# Antibody substitutions against a DUF2147 protein

A tryptophan in a surface loop is the landmark of this site on a DUF2147 domain-containing protein from Alphaproteobacteria. The binder is an antibody Fv, with each chain numbered sequentially. All structures and binding outcomes here are predicted by computation, and none has been measured.

Target: MTVRGFGAALLLAGACTFSAVQPAAADTSSPGGKWRIYHPQSGQPHMIIEIEEKGGALEGHIVELADGPKDAVCWSCSGENHNKPLAGMKIIWDARQDGQGWSGALLRPATGMVSPAYFELVPGGAALQMTTGRGPLRVTQKWERIE

Starting design: VH: EVQLQQSGPELVQPGASVKISCKTSGYTLTKQWIHWVKQSHGKSLEWIGGINPDDGITSYKQSFKDKATLTVDKSSSTAYMELNSLTSEDSAVYYCATQGFGYWGQGTLVTVSA VL: DILLTQSPAILSVSPGERVSFSCRASQSVLGDLHWFQQRINGSPRLLIEYEYLLASGIPSRFSGSGSGTDFTLTINSVESEDIADYYCQQLLFPPPTFGSGTKLEIK

Predicted structure:
Amino acid sequence: MTVRGFGAALLLAGACTFSAVQPAAADTSSPGGKWRIYHPQSGQPHMIIEIEEKGGALEGHIVELADGPKDAVCWSCSGENHNKPLAGMKIIWDARQDGQGWSGALLRPATGMVSPAYFELVPGGAALQMTTGRGPLRVTQKWERIE
Amino acid sequence: EVQLQQSGPELVQPGASVKISCKTSGYTLTKQWIHWVKQSHGKSLEWIGGINPDDGITSYKQSFKDKATLTVDKSSSTAYMELNSLTSEDSAVYYCATQGFGYWGQGTLVTVSA
Amino acid sequence: DILLTQSPAILSVSPGERVSFSCRASQSVLGDLHWFQQRINGSPRLLIEYEYLLASGIPSRFSGSGSGTDFTLTINSVESEDIADYYCQQLLFPPPTFGSGTKLEIK
Repeated sequence: MTVRGFGAALLLAGACTFSAVQPAAADTSSPGGKWRIYHPQSGQPHMIIEIEEKGGALEGHIVELADGPKDAVCWSCSGENHNKPLAGMKIIWDARQDGQGWSGALLRPATGMVSPAYFELVPGGAALQMTTGRGPLRVTQKWERIE
Repeated sequence: EVQLQQSGPELVQPGASVKISCKTSGYTLTKQWIHWVKQSHGKSLEWIGGINPDDGITSYKQSFKDKATLTVDKSSSTAYMELNSLTSEDSAVYYCATQGFGYWGQGTLVTVSA
Repeated sequence: DILLTQSPAILSVSPGERVSFSCRASQSVLGDLHWFQQRINGSPRLLIEYEYLLASGIPSRFSGSGSGTDFTLTINSVESEDIADYYCQQLLFPPPTFGSGTKLEIK
């Protein structure tokens, strides 16, 4: 019996077996779903985002902030995002297949800056690697799939 | 290669106004905020406000709303700050900075004297 | 407004020593904590953005860390050119605010 997306389980030997706790079925071959982002240095939870495929491109929005006020806004954003809540804000768009991953735009709500970003599934689909920045300031983060 | 060149020092009388310029080069002044910061002698940095040249939206610290006016001229890639009704407490160095505060102008000393 | 409290006000160290600067925020800033150097008669210079990211052209002896409300800037081996005032900054909640600063003196 093959279980996709299988997490850790406590197993007992013999004729009596525990069923592993099975996560909801997910398409681990796709960046679609919900992802937890951690602060890279502290390892503390930062936010949850949801990625969806629309019209052959990925879009992502903030589902919730793990730290700070739930009514935080992007005061430094341009245009229609100015002073809008971070929760629900689209921060990834136009992410189209590019080799083994996806290339698109990423909004950083704290500064209102938009940068190119590259997304690639880690083998197994439990993590999504995000790379952004330019030249020597490139940074890479791993986001944890939660759905 | 990003540079912010500010106008030179100003010596002004109480009650007057002054307009400080911040000319950018190597920085696209079409979609990114320019911020203004005050530093009084021997004191920390205090944000005055910022302007987004794309849509003209401004944001001011409450204490500067009636003191400072921010504008931008995209054709010359120049941001401006006008300080009105000057008092001796307005004597300071004033900086412009890019969005994210990665690049700063050299500062403009404003001295308000009787 | 978010208060950023820096301590100590003055650090006096010898060249080659490791030094750390402390910044405490009055509430969580979601990792939006940046560090600046200001030499005498100079403009502020961005050192660290987003608590740990080294800005372009900044020597690797500088590093940043932190969590929640407590943040640290570290110089692994102080050099004479590091004589300056150091400020932390948050950008997440308007108005953007700076800490009171820490002066680094070198013997």

Both antibody chains initially surround that tryptophan, target W75. The heavy chain also meets target S76, S78, G79 and H82, while the light chain reaches the target's D67–P69 loop and the region around R108. Each mutant is built from the working design, the best so far, and compared with it.

## Heavy-chain W33→S / N52→M and light-chain G31→L

What happens when heavy-chain W33→S / N52→M is combined with light-chain G31→L?

Result: The mutant underperforms by a wide margin in silico and is discarded. Heavy-chain W33 normally lies against target S76 and H82 and hydrogen-bonds to the S76 backbone. Heavy-chain N52 bonds to target S78, and light-chain G31 grazes target H39. The mutant cannot be placed reliably, so its contacts are unknown. Losing the large indole ring is a plausible cause, but the substitutions cannot be separated.

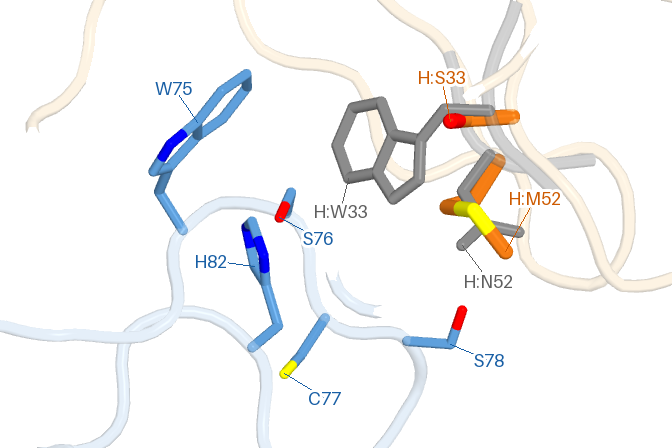
Heavy-chain W33→S / N52→M is overlaid on the earlier pose near target W75, S76, S78 and H82, with old side chains gray, new ones orange and target residues blue. Here and below, any dashes link polar atoms that lie close in one sampled model; the text follows the consensus of the predictions, so the two can differ.

## Heavy-chain K31→L

How does heavy-chain K31→L fare in CDR-H1?

Result: It underperforms in silico, so lysine stays. Heavy-chain K31 hydrogen-bonds to target S78 through its backbone, which leucine could also do, yet the mutant's position on the target becomes uncertain. The contacts do not explain this loss.

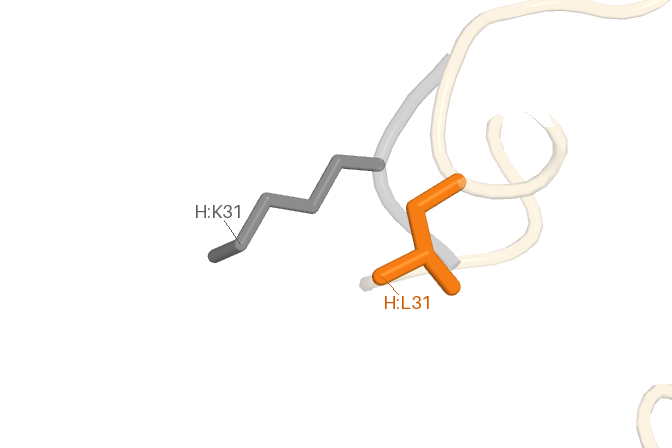
Heavy-chain K31→L is shown with no target residue near enough to draw.

## Heavy-chain N52→Y and light-chain S28→L

What does heavy-chain N52→Y do alongside light-chain S28→L?

Result: The pair heavily underperforms in silico and is dropped. The original side chains hydrogen-bond to the target, heavy-chain N52 to S78 and light-chain S28 to D67. No dependable complex emerges for the mutant. Tyrosine may be too bulky, and leucine has no side-chain hydroxyl to offer the aspartate, but either substitution could be responsible.

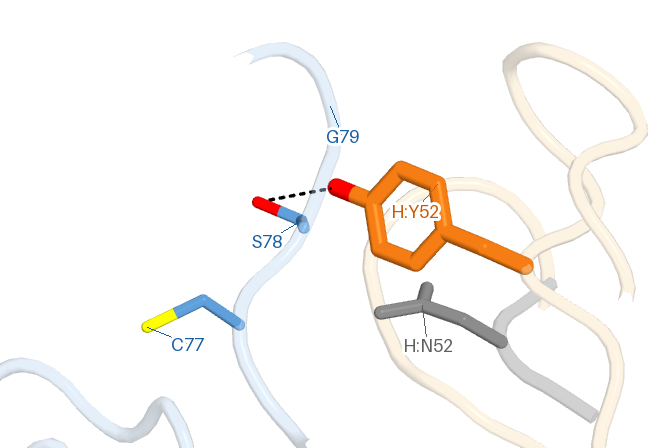
Heavy-chain N52→Y appears beside target C77, S78 and G79.

## Light-chain Y52→W / S56→K

How does CDR-L2 respond to light-chain Y52→W / S56→K?

Result: The mutant performs about evenly with the working design in silico and is not adopted. Tryptophan keeps the tyrosine's contacts with target P40 and Q41 and extends to V139. Lysine reaches target L137, where serine has no lasting partner. The larger side chains fit, but the extra contact brings no clear predicted benefit.

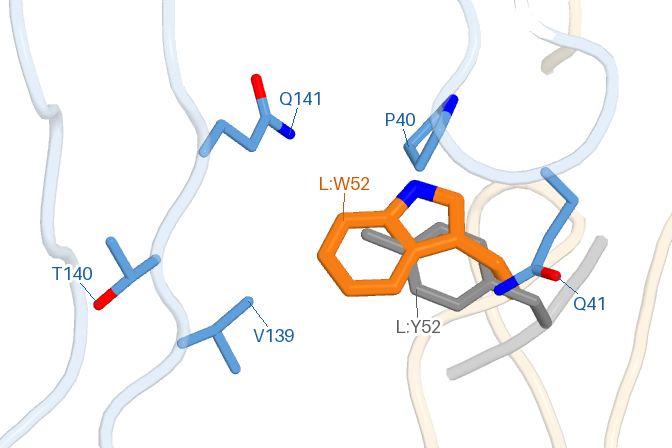
Light-chain Y52→W is drawn with target P40, Q41, V139 and Q141.

## Light-chain G31→N / L53→I / P96→R

What comes of light-chain G31→N / L53→I / P96→R?

Result: In silico, this mutant underperforms severely and is set aside. In the working design, light-chain G31 brushes target H39, L53 rests on target V139, and P96 sits against target W75. The mutant's binding arrangement is unresolved. A long, charged arginine might disrupt the close fit around W75, though the other substitutions may also contribute.

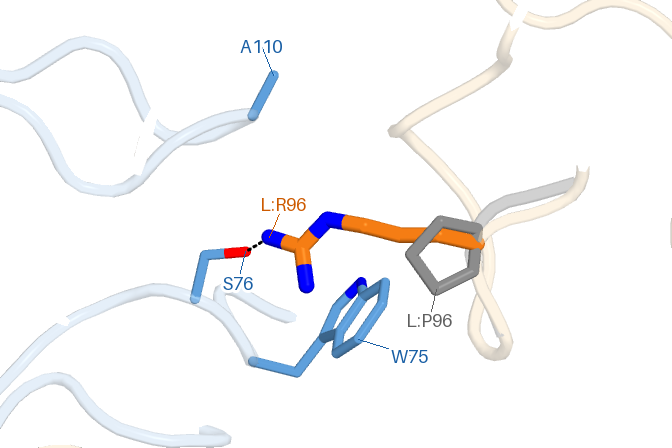
Light-chain P96→R is shown near target W75, S76 and A110.

## Heavy-chain W33→Y / S59→T

What is the effect of heavy-chain W33→Y / S59→T?

Result: Both substitutions are conservative, yet the mutant underperforms in silico and is rejected. It has no trustworthy placement. Tyrosine may fail to reproduce both the indole's bond to the target S76 backbone and its fit against S76 and H82. Threonine also adds a methyl group where serine skims target W75, so the cause remains open.

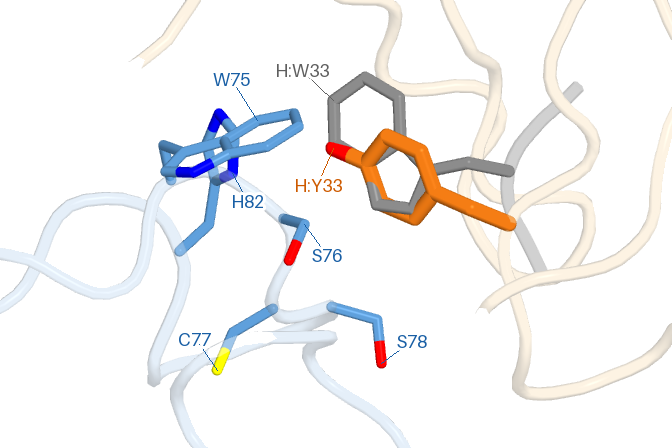
Heavy-chain W33→Y appears with target W75, S76, S78 and H82.

## Heavy-chain N52→L

What does heavy-chain N52→L do on its own?

Result: It outperforms the working design in silico and is carried forward. The hydrogen bond to target S78 gives way to nonpolar contact with the same residue. Heavy-chain D55 also settles against S78, and heavy-chain W33 gains target W75 while losing H82. Heavy-chain H35 slips away from W75.

Leucine is close to asparagine in shape and cheaper to remove from water, which may suit this spot. The methionine and tyrosine mutants carry other substitutions, so they cannot show whether larger side chains would fit.

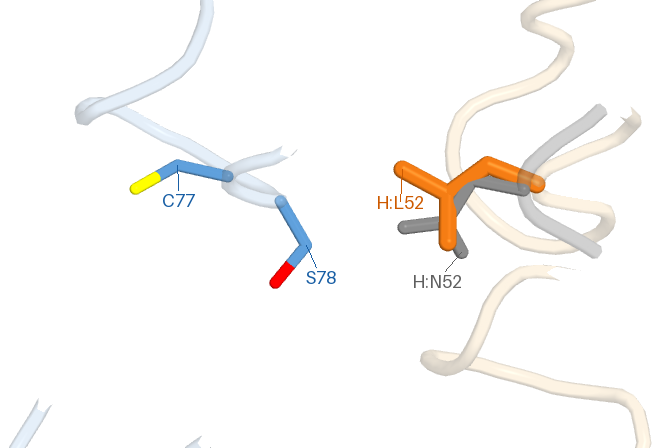
Heavy-chain N52→L is drawn beside target C77 and S78.

## Heavy-chain D55→N and light-chain D32→E / E51→D

How does heavy-chain D55→N behave with light-chain D32→E / E51→D?

Result: The mutant roughly ties in silico, leaving the working design unchanged. Heavy-chain N55 keeps the bond to the target G79 backbone and leans on G79 in place of S78. Light-chain E32 still meets target A110, while the shorter light-chain D51 loses its bond to target H39 and only skims Q41. Other contacts shift too: light-chain L91 loses its backbone bond to target W75, and heavy-chain Q99 gains a bond to the target S76 backbone. Gains and losses may offset one another.

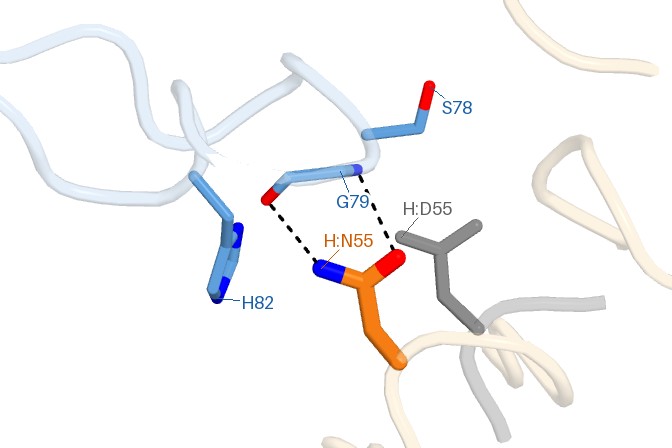
Heavy-chain D55→N is shown with target S78, G79 and H82.

## Light-chain L30→I / E51→D / P94→D

What follows from light-chain L30→I / E51→D / P94→D?

Result: Performance in silico stays about level, and the substitutions are not kept. Isoleucine adds target H46 and P69 to leucine's contacts with D67 and G68. Light-chain D51 again loses target H39, while light-chain D94 stays against target W75, suggesting that this position accepts a polar residue. Heavy-chain W33 loses its contact with W75.

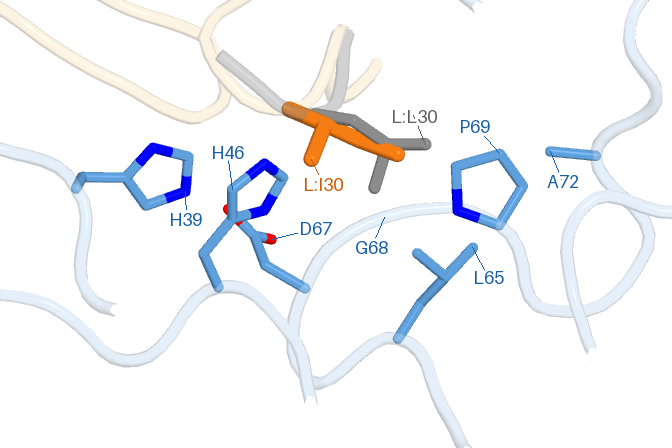
Light-chain L30→I appears among target H46, D67, G68 and P69.

## Heavy-chain G100→M and light-chain Y50→H

How does heavy-chain G100→M combine with light-chain Y50→H?

Result: The pair neither outperforms nor underperforms appreciably in silico and is left behind. Methionine lies against target T111 and M113, which glycine only grazes. Histidine gives up the tyrosine's contacts with target R108 and T111, including the T111 hydrogen bond, and light-chain E51 loses its bond to target H39. The methionine may compensate for these losses, but neither substitution is tested alone.

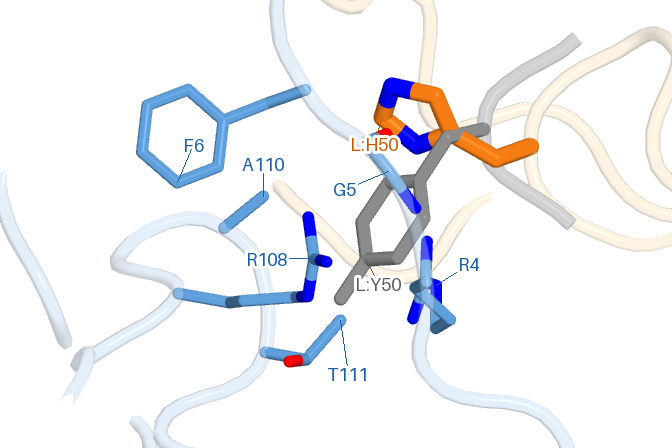
Light-chain Y50→H is drawn with target residues including R108, A110 and T111.

## Heavy-chain I57→T

What happens with heavy-chain I57→T in CDR-H2?

Result: This single substitution sharply underperforms in silico, and isoleucine is retained. Heavy-chain I57 rests against target H82, whereas the mutant yields no reliable complex. Threonine is also branched but is smaller and polar, so the histidine ring probably favors the larger hydrocarbon surface.

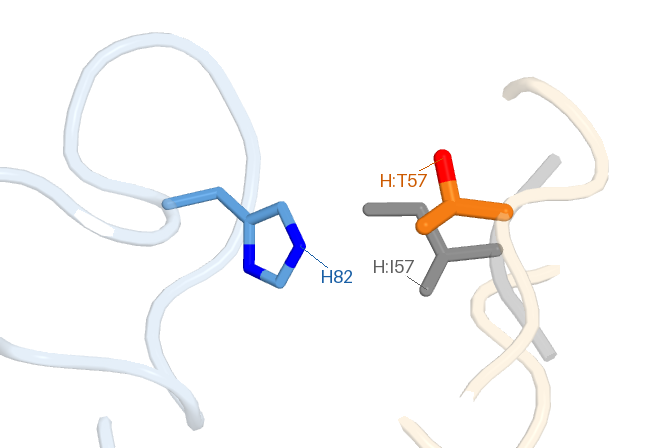
Heavy-chain I57→T is shown next to target H82.

## Light-chain L30→H / G31→P

How does CDR-L1 take light-chain L30→H / G31→P?

Result: The mutant underperforms greatly in silico and goes no further. Light-chain L30 normally covers target D67 and G68, with light-chain G31 just reaching target H39. The mutant's contacts cannot be assigned. Histidine adds polarity, and proline restricts the backbone where glycine leaves it flexible. Every mutant replacing G31 fares poorly, but each includes other substitutions.

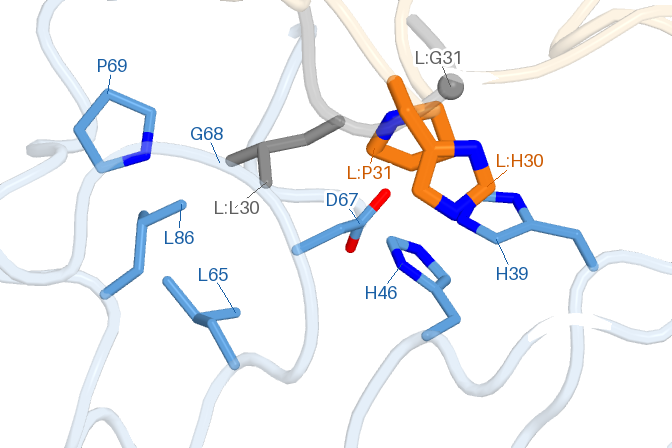
Light-chain L30→H / G31→P is overlaid on the earlier pose near target H39, D67, G68 and P69.

## Heavy-chain D55→Q

What does heavy-chain D55→Q change?

Result: The two designs are comparable in silico, so aspartate remains. Glutamine preserves the bond to the target G79 backbone but loses contact with S78. Elsewhere in the heavy chain, W33 regains target H82, H35 regains target W75, and Q99 bonds to the target S76 backbone. Together with the asparagine mutant, this suggests that position 55 does not need a negative charge.

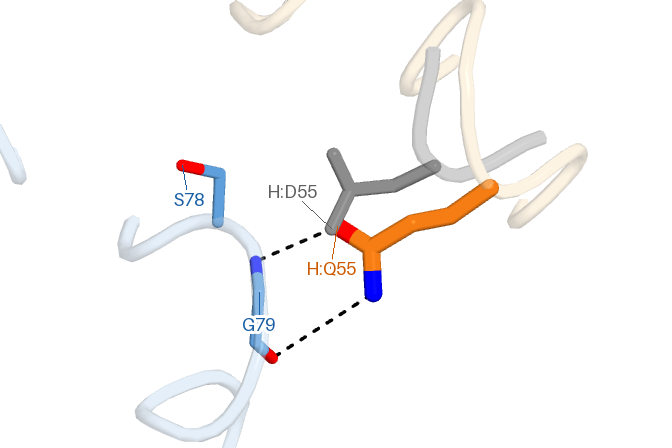
Heavy-chain D55→Q appears beside target S78 and G79.

## Heavy-chain W33→N / H35→Y

What is the outcome of heavy-chain W33→N / H35→Y?

Result: It underperforms dramatically in silico and is abandoned. Heavy-chain W33 lies against target W75 and S76 and bonds to the S76 backbone, while heavy-chain H35 has only marginal contact with W75. No credible arrangement is found for the mutant. Asparagine can donate a hydrogen bond but lacks the indole's broad face, and tyrosine may crowd W75. All W33 replacements fare poorly, though none is tested alone.

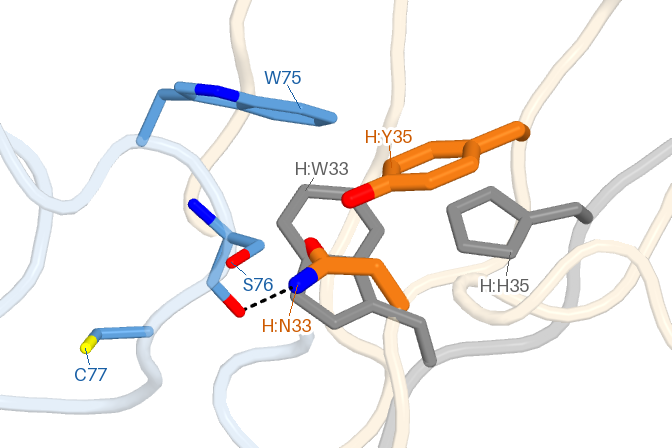
Heavy-chain W33→N / H35→Y is drawn with target W75, S76 and C77.

## Light-chain S28→Q / L91→P

How does light-chain S28→Q / L91→P perform?

Result: The pair outperforms by a wide margin in silico, and both substitutions enter the working design. Serine at this stage only brushes target D67–P69, whereas glutamine rests on D67 and G68 and bonds to the G68 backbone. Proline keeps the backbone bond from light-chain position 91 to target W75 and adds contact with target A110 and T111. Light-chain F93 also gains target A72. Proline may hold CDR-L3 in a favorable shape, but the gain belongs to the pair.

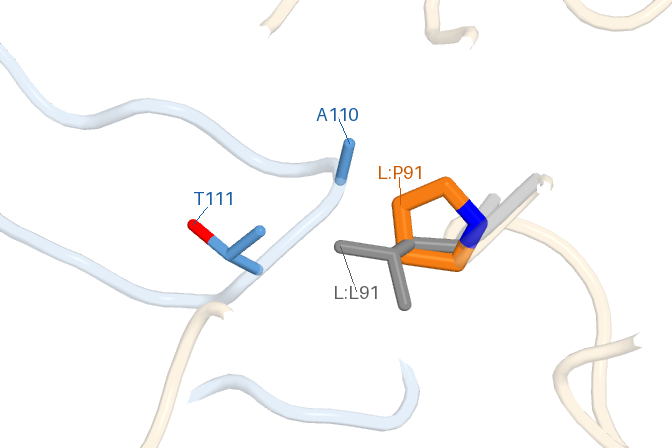
Light-chain L91→P is shown against target A110 and T111.

## Light-chain Q28→S / L53→E / P94→N

What does light-chain Q28→S / L53→E / P94→N bring?

Result: This mutant outperforms in silico and becomes the working design. Glutamate keeps leucine's contact with target V139 while adding a salt bridge to R108 and a hydrogen bond to Q141. Light-chain N94 stays against target W75. The restored light-chain S28 bonds to the target G68 backbone without glutamine's broader contact, and light-chain F93 loses target A72. Charge pairing is a plausible source of the gain, although no mutant isolates it.

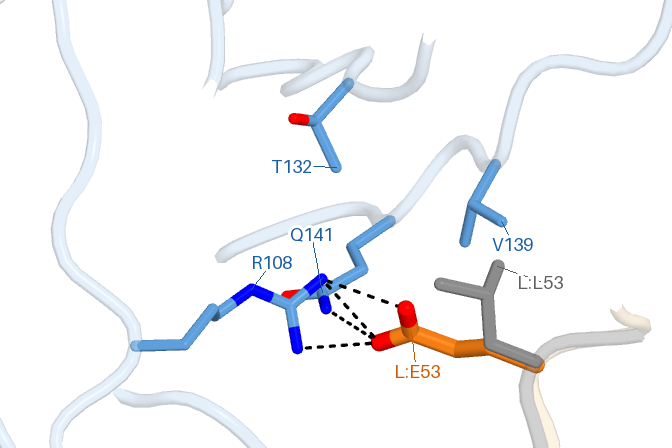
Light-chain L53→E appears with target R108, V139 and Q141.

## The final design

The best design carries heavy-chain N52→L and light-chain L53→E / L91→P / P94→N, with light-chain position 28 back at serine. It far outperforms the starting design in silico, and its interface is confidently predicted.

Final design: VH: EVQLQQSGPELVQPGASVKISCKTSGYTLTKQWIHWVKQSHGKSLEWIGGILPDDGITSYKQSFKDKATLTVDKSSSTAYMELNSLTSEDSAVYYCATQGFGYWGQGTLVTVSA VL: DILLTQSPAILSVSPGERVSFSCRASQSVLGDLHWFQQRINGSPRLLIEYEYELASGIPSRFSGSGSGTDFTLTINSVESEDIADYYCQQPLFNPPTFGSGTKLEIK

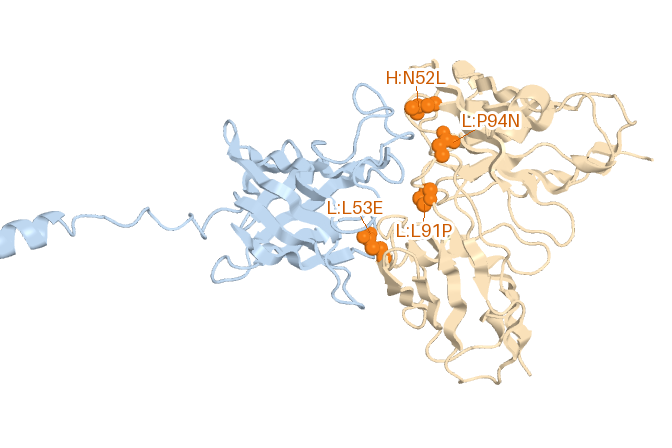
The whole final complex shows the target in pale blue, the binder in pale orange and side chains that differ from the start as orange spheres.

## What this target wants from a binder

The predictions favor enclosing target W75 with heavy-chain W33 and W47 and light-chain N94 and P96, supported by backbone hydrogen bonds from light-chain P91 and L92. Along the same target loop, they favor aliphatic side chains: heavy-chain L52 against S78 and I57 against H82. Heavy-chain position 55 accepts aspartate, asparagine or glutamine, each bonding to the target G79 backbone.

Elsewhere, the favored design places light-chain P91 against target A110 and T111, and heavy-chain Q99 against the target T111–G112 backbone. It has an acidic light-chain residue 53 beside target R108 and Q141. Leucine or isoleucine at light-chain position 30 suits the target's D67–P69 loop.

The clearest substitutions to avoid are heavy-chain I57→T and K31→L, each unfavorable alone. Replacing heavy-chain W33 or light-chain G31, or putting arginine at light-chain position 96, also looks risky, though that evidence comes only from combined substitutions. Extra contact alone does not reliably improve predicted binding.